# Substitutions in a minibinder against a bacterial DUF4365 protein

The starting design was a 67-residue minibinder, a short strand followed by two helices, modelled against a bacterial DUF4365 domain-containing protein.

Target sequence: MMEVTDYSAELYVAGRFANAGWNVYFPHRDEGFDFIISKFVEGKGEIIRPVQVKGKYPTEGRSNTPVYGYVGKLSKTHLDMVLAMPYFSLHAPENPVFVAYCPLSIIKPHSRGHRCQPAMYKEECPVKRPAFKKFFDEEGLKLIESVKWGDTSKD

Starting binder sequence: MFYKVPKENLKEAGAIIGYLVYLQALLHQWRNDNSRRGREIKRELREDIREAQRELEEVMARIRASR

Predicted structure:
């Protein structure tokens, strides 16, 4: 399972964006984001968002003790970015169980990179944190169509 | 610096990945069953995984060709 995960997570999330009507653009070489998405939204114009994907797997954070939500050292950040976090399970037939679509405003600095923890694993099953429920799946996909979604100017 | 990827290729890749993760979850479920039946089931799962991986690589080849 784990051997396929990072490559698989990027492609799975790209497929989710495609299913939601987004155009997806892959880099020719490492540009600091895994891909870019764009969509024309009536009344708002073209929405463009750089995307990084960080897959989450049941062998991480098995206890309810937080692992600080470490997502590594993000090579780039952007005010309009999405950090897409698919959560996989060894016990569910449908995988990933859910995907979080996180704006920059909920990604926190960490001494050796970044952290973002909208969900955690309890007994190898991912569980959404209540305060972050709006960032998941269809709700999250609807939010990324909003111009104000990635606005961190007040921060 | 970026190239547009056909949506149908991305949808297909996503579906294959969902299937691969499902198969690997099943393989994990049987990981400790070393009976004749358990070994046969795991062998069949590994064959299904290899086939799905080949299908995924074919989709990836199409995606790379669209660069």
């Amino acid at each position: 399972m784990m051997e396929v995960t990072d490559y698989s997570a990027e492609l799975y999330v790209a497929g989710r964006f495609a299913n939601a009507g987004w155009n997806v653009y892959f880099p020719h070489r490492d540009e600091g984001f895994d891909f870019i998405i764009s969509k024309f939204v009536e009344g708002k114009g073209e929405i463009i968002r750089p995307v990084q994907v960080k897959g989450k797997y049941p062998t991480e954070g098995r206890s309810n003790t937080p692992v600080y939500g470490y997502v590594g050292k993000l090579s780039k950040t952007h005010l309009d970015m999405v950090l897409a976090m698919p959560y996989f399970s060894l016990h569910a037939p449908e995988n990933p169980v859910f995907v979080a679509y996180c704006p920059l405003s909920i990604i926190k600095p960490h001494s050796r990179g970044h952290r973002c923890q909208p969900a955690m694993y309890k007994e190898e099953c991912p569980v959404k944190r209540p305060a972050f429920k709006k960032f998941f799946d269809e709700e999250g996909l609807k939010l990324i169509e909003s111009v104000k979604w990635g606005d961190t100017s007040k921060d | 610096m970026f190239y547009k990827v056909p949506k149908e290729n991305l949808k297909e890749a996503g579906a294959i990945i969902g299937y691969l993760v499902y198969l690997q979850a099943l393989l994990h479920q049987w990981r400790n069953d070393n009976s004749r039946r358990g070994r046969e089931i795991k062998r069949e799962l590994r064959e299904d995984i290899r086939e799905a991986q080949r299908e995924l690589e074919e989709v990836m080849a199409r995606i790379r060709a669209s660069r």

The binder's first five residues ran along a target strand, forming backbone hydrogen bonds with target V24, F26 and H28. Its first helix crossed the target helix spanning Y7 to N19 and reached the loop around target L90, while its second helix touched target Y7, L11 and F26.

All structures were computed, and every outcome came from a predicted interface score rather than a measurement. Each trial placed substitutions in the reference, meaning the best binder design so far.

## Trial 1

Y to R at position 3, G to E at 14, V to E at 21 and R to Q at 67 scored far below the starting reference. The variant could not be placed reliably. Binder V21 had rested against target F88 and binder G14 near target L11 and Y12, so the glutamates may have brought charge onto nonpolar surfaces.

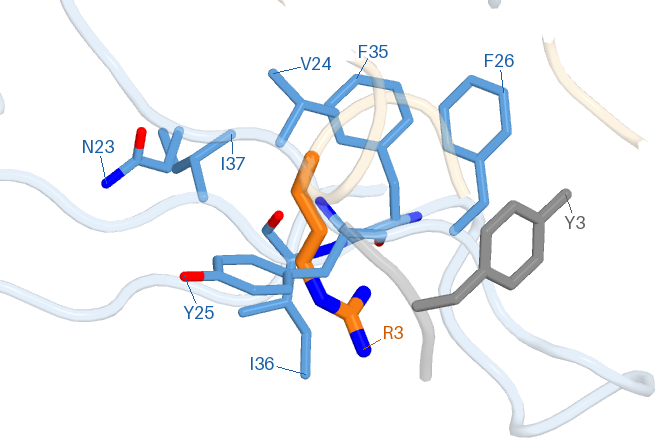
Y to R at position 3, overlaid on the reference pose, with the old side chain gray, the new one orange and target residues, including Y25 and F26, blue. The close-ups each come from a single predicted structure, whose polar contacts are dashed; only those that persist from model to model count as bonds in the text.

## Trial 2

This trial combined M to N at position 1, I to H at 17, A to W at 25 and H to Y at 28, and scored far below the reference. Its binding mode was uncertain. Histidine may have suited target L11 and Y12 less than the aliphatic I17 had, or tryptophan may have crowded target L90.

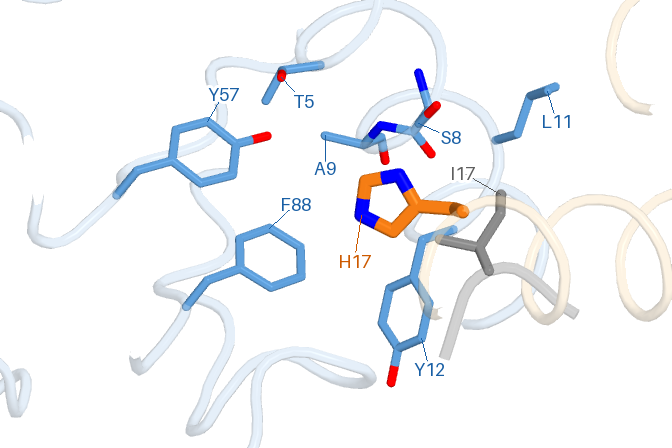
I to H at position 17, with target S8, L11 and Y12.

## Trial 3

With F to L at position 2 and K to R at 11, the design scored far below the reference. No dependable complex emerged. Binder F2 had nestled among target Y25, F26, P27 and I36, a site that leucine perhaps filled poorly. The arginine, replacing a lysine beside target A18 and N19, could also have contributed.

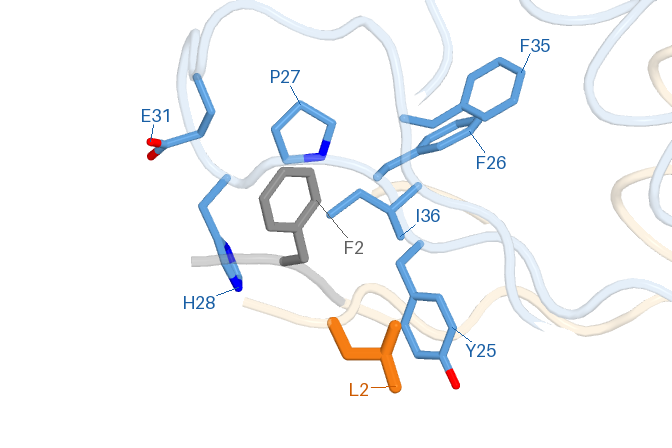
F to L at position 2, overlaid on the reference pose, with target Y25, P27 and I36.

## Trial 4

V to I at position 5 and Q to L at 24 scored far below the reference, leaving the binder's placement unresolved. Binder V5 had touched target F26 while pairing with the backbone of target V24, and binder Q24 had met target M1. An extra carbon might have disturbed the pairing, but these contacts did not readily explain so large a loss.

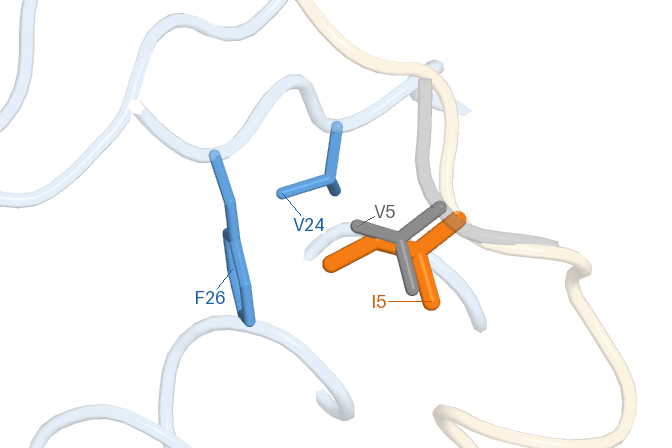
V to I at position 5, overlaid on the reference pose, with target V24 and F26.

## Trial 5

A variant carrying Y to E at position 3, I to T at 17, A to R at 25 and I to T at 63 scored far below the reference. It had no reliable pose. The old side chains had covered target F26, L11 and L90, and every replacement was more polar, which probably weakened hydrophobic packing.

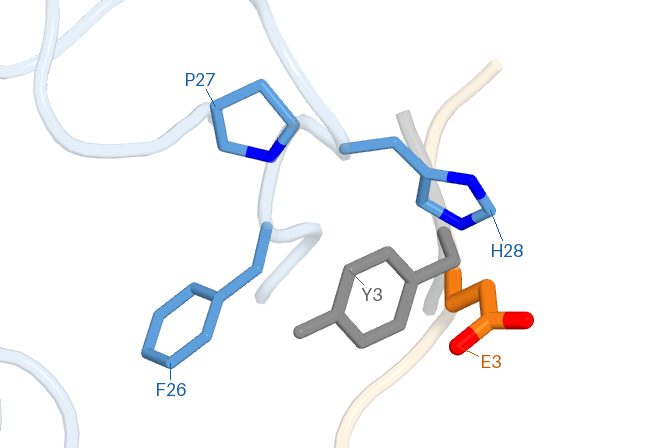
Y to E at position 3, with target F26, P27 and H28.

## Trial 6

G to M at position 14 and H to Y at 28 scored far above the reference, and both were carried forward. Binder G14 had only grazed the target helix, whereas methionine lay against target Y12, G15, R16 and N19. A glycine such as target G15 leaves a hollow on a helix, which a flexible nonpolar side chain can fill.

Binder Y28 kept histidine's contact with target L90, added packing against target H91 and hydrogen-bonded to target E124. Binder V21 also gained contact with target M2. Either substitution, or both, could have produced the improvement.

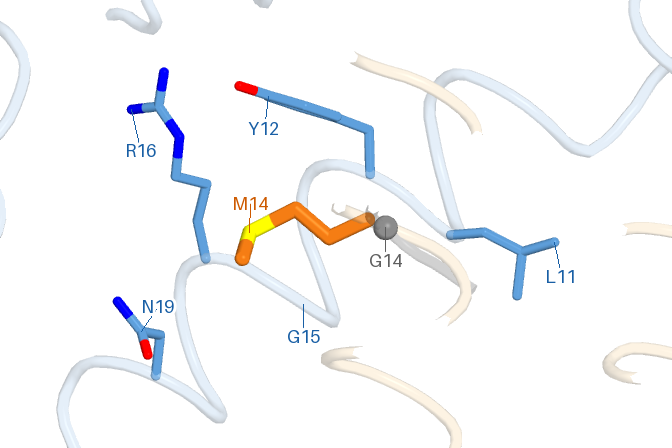
G to M at position 14, with target Y12, G15, R16 and N19.

## Trial 7

Together, F to I at position 2, K to Q at 4, K to Y at 11 and L to Q at 26 scored far below the new reference. The complex was poorly defined. As in trial 3, removing the binder's aromatic ring beside target Y25 and P27 was a plausible cause, but binder K11 had again changed with it, as had K4, which lay along target N23 and Y25.

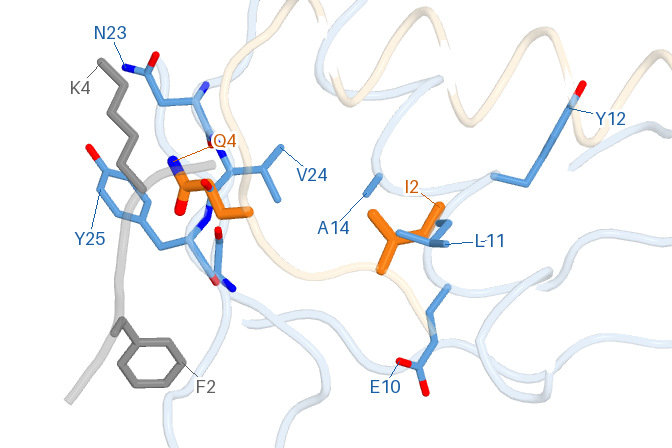
F to I at position 2 and K to Q at 4, overlaid on the reference pose, with target N23, Y25 and I36.

## Trial 8

The pairing of L to D at position 10 with Q to Y at 24 scored far below the reference and gave no trustworthy placement. Binder L10 had occupied a nonpolar patch of target A14, A18 and V24, where aspartate would probably shed water without finding a compensating partner. Tyrosine also added bulk near target M2.

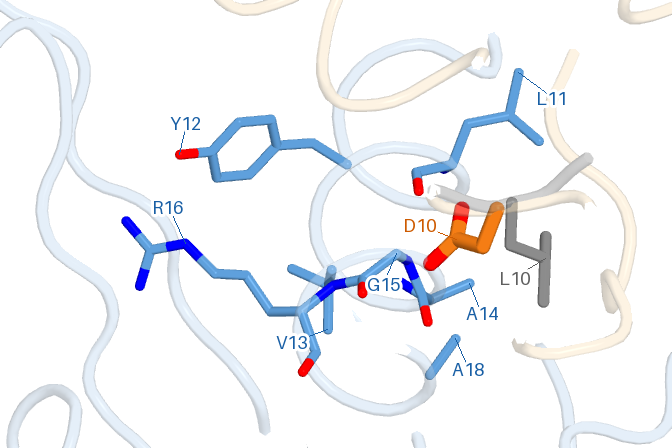
L to D at position 10, overlaid on the reference pose, with target A14, G15 and A18.

## Trial 9

Y to E at position 3, K to R at 11, A to V at 13 and Q to I at 24 scored far below the reference. The new contacts could not be established. Binder Y3 had lain against target F26, P27 and H28, rings that glutamate would likely cover poorly, although its effect was not isolated.

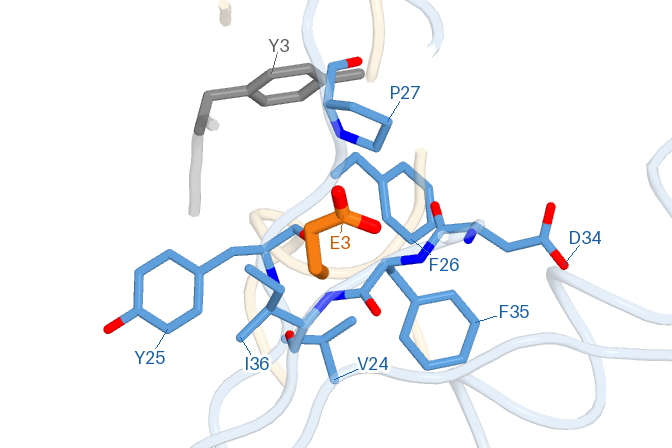
Y to E at position 3, overlaid on the reference pose, with target Y25, F26 and P27.

## Trial 10

After F to E at position 2, K to R at 11, A to L at 13 and I to Q at 17, the design scored far below the reference. It found no convincing orientation. Polar groups replaced binder F2 at the target strand and binder I17 at the target helix, plausibly loosening both hydrophobic anchors.

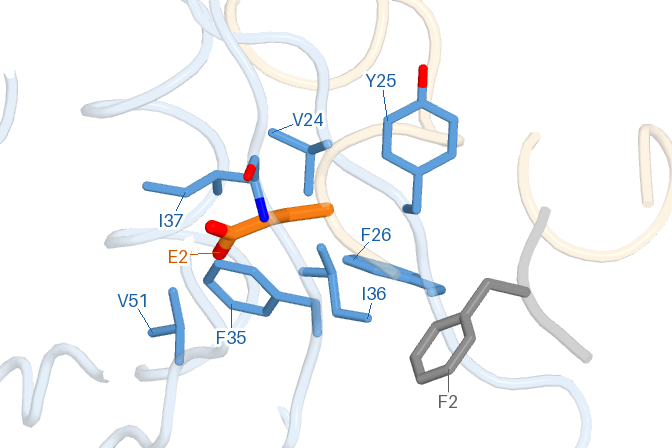
F to E at position 2, overlaid on the reference pose, with target Y25, F26 and I36.

## Trial 11

K to E at position 11 and L to H at 26 scored below the reference. Binder K11 had leaned on target A18 and N19, but glutamate only brushed N19, and binder H26 lost leucine's light touch on target P93. Nearby, binder K7 lost its hydrogen bonds to target G21 and N23, while binder K4 gained one to N23. Thinner packing around the start of the binder helix may explain the decline.

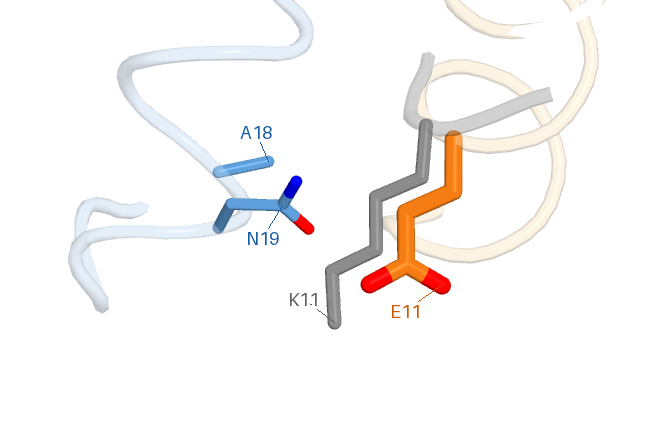
K to E at position 11, with target A18 and N19.

## Trial 12

The substitutions were Y to R at position 3, K to R at 11, A to V at 25 and Y to N at 28, and the result scored below the reference. Binder R3 kept the backbone hydrogen bond but lost packing against target F26 and P27, and binder R11 no longer covered target A18.

Binder V25 added contact with target H91. Binder N28 hydrogen-bonded to that histidine and the backbone of target L90, giving up tyrosine's packing and its bond to target E124. The new contacts apparently did not repay the lost ones.

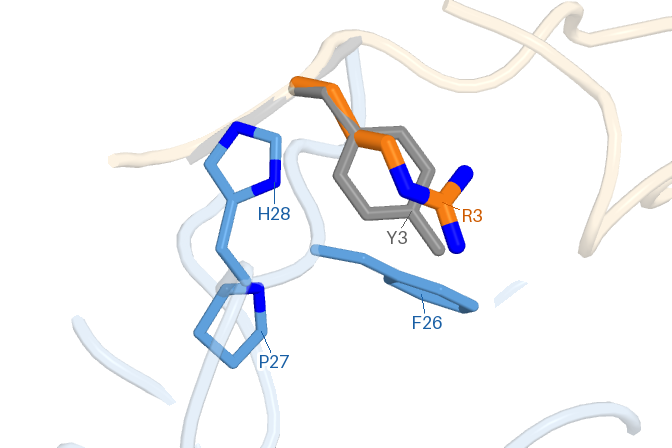
Y to R at position 3, with target F26, P27 and H28.

## Trial 13

M to G at position 1, K to Q at 7, Q to E at 53 and M to I at 60 scored above the reference, and all four were carried forward. Binder G1 preserved the backbone bond to target H28, which needs no side chain. Binder Q7 bonded to the backbone of target W22 in place of lysine's bonds to G21 and N23.

Binder E53 only skimmed the target's N-terminus, and binder I60 covered target Y7 and L11 as methionine had. Elsewhere, binder K4 bonded to target N23, binder V21 exchanged target M2 for V97, and binder Q29 reached target P93. No single substitution could be credited.

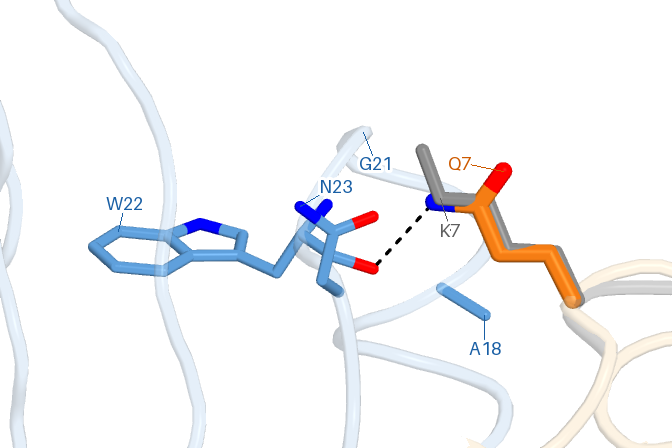
K to Q at position 7, with target A18, G21, W22 and N23.

## Trial 14

With G to M at position 1, Q to K at 7, E to Q at 53 and S to T at 66, the design scored about level with the reference, which was retained. Binder K7 regained its earlier bonds, the recent gains at binder K4 and Q29 disappeared, and position 66 stayed off the target. Reversing three substitutions from trial 13 thus cost little. This hinted that I60 mattered, though T66 clouded the comparison and the contacts offered no clear reason.

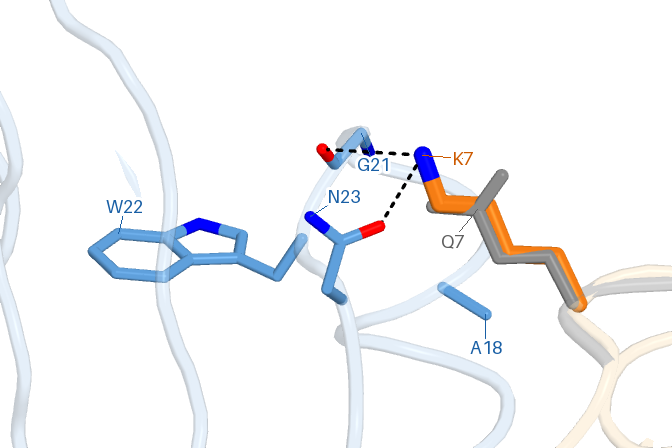
Q to K at position 7, with target A18, G21, W22 and N23.

## Trial 15

N to L at position 9 and E to A at 58 scored roughly even with the reference and were not kept. Neither position engaged the target consistently before or after, which probably explains the tolerance.

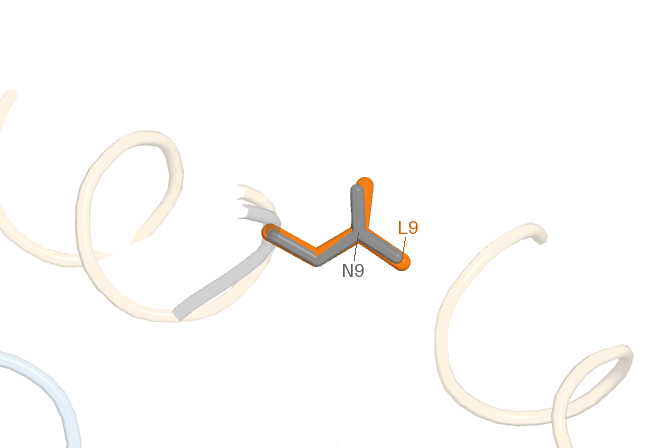
N to L at position 9, with no target residue near enough to draw.

## Trial 16

A design bearing G to R at position 1, K to I at 11, M to Y at 14 and Q to W at 24 scored far below the reference. Its docking was uncertain. A rigid ring may not have fitted where binder M14 lay over target G15, and isoleucine may have lacked lysine's reach toward target N19.

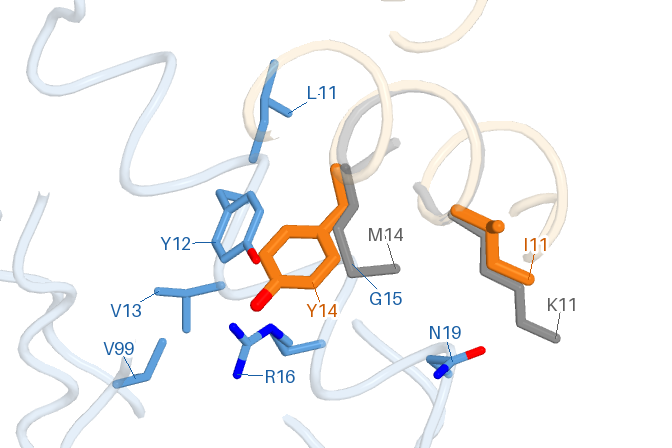
M to Y at position 14 and K to I at 11, overlaid on the reference pose, with target Y12, G15 and N19.

## Trial 17

Y to W at position 3, K to T at 11, Y to L at 22 and Y to Q at 28 scored far below the reference. No credible arrangement was predicted. The binder tyrosines had met target F26, P93 and H91 respectively, so both ends of the interface may have suffered together.

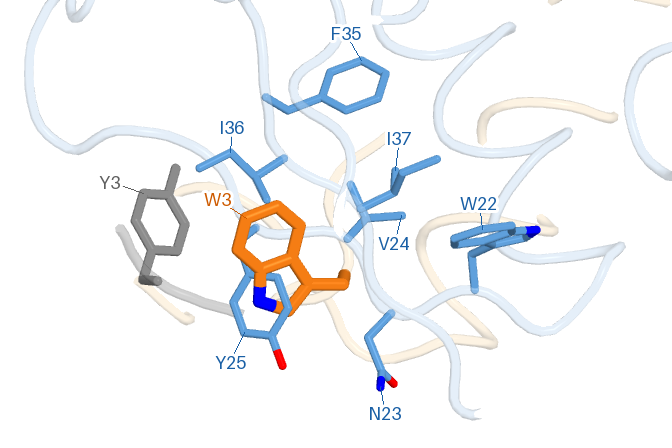
Y to W at position 3, overlaid on the reference pose, with target V24, Y25 and I36.

## Trial 18

Combining L to Y at position 10, K to L at 11, I to Q at 17 and I to V at 63 gave a design that scored far below the reference. Its position on the target remained unclear. Tyrosine was possibly too large for the patch at target A14 and A18, glutamine too polar for target L11, or valine too short to reach target F26.

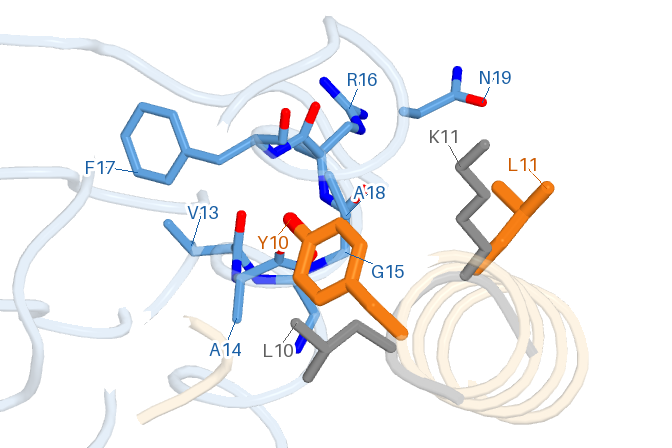
L to Y at position 10 and K to L at 11, overlaid on the reference pose, with target A14, A18 and N19.

## What the target asks of a binder

The best design came from trial 13 and scored far above the start. It carried M14 and Y28 from trial 6, together with G1, Q7, E53 and I60.

Final binder sequence: GFYKVPQENLKEAMAIIGYLVYLQALLYQWRNDNSRRGREIKRELREDIREAERELEEVIARIRASR

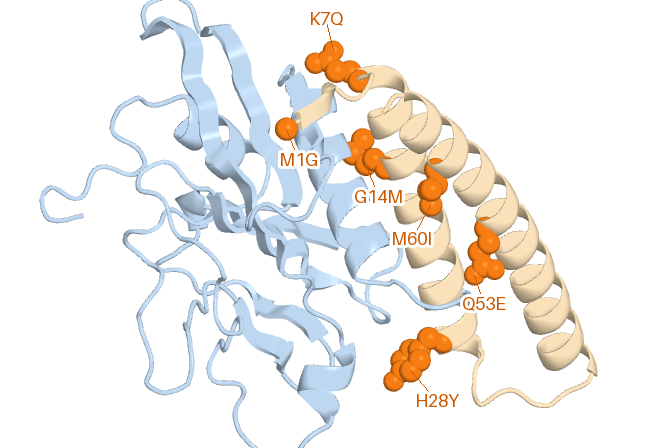
The final complex, with the target pale blue, the binder pale orange and side chains differing from the start as orange spheres.

The predictions favored a binder strand paired with target V24 to H28, bearing aromatic F2 and Y3 and a compact V5. Against the target helix they favored nonpolar, non-aromatic side chains at binder L10, M14, I17 and I60, with lysine at 11. At the target loop around L90, they favored binder Y28, whose ring can pack while its hydroxyl reaches target E124.

For predicted binding, the changes to avoid were polar or charged replacements at binder positions 2, 3, 10, 17 and 21, loss of the ring at 2, and large rings at 10 or 14. Every variant that replaced K11 also scored lower, whereas positions 1, 7, 9, 53, 58 and 66 tolerated some change. Because substitutions always came in groups, each of these preferences remains an inference.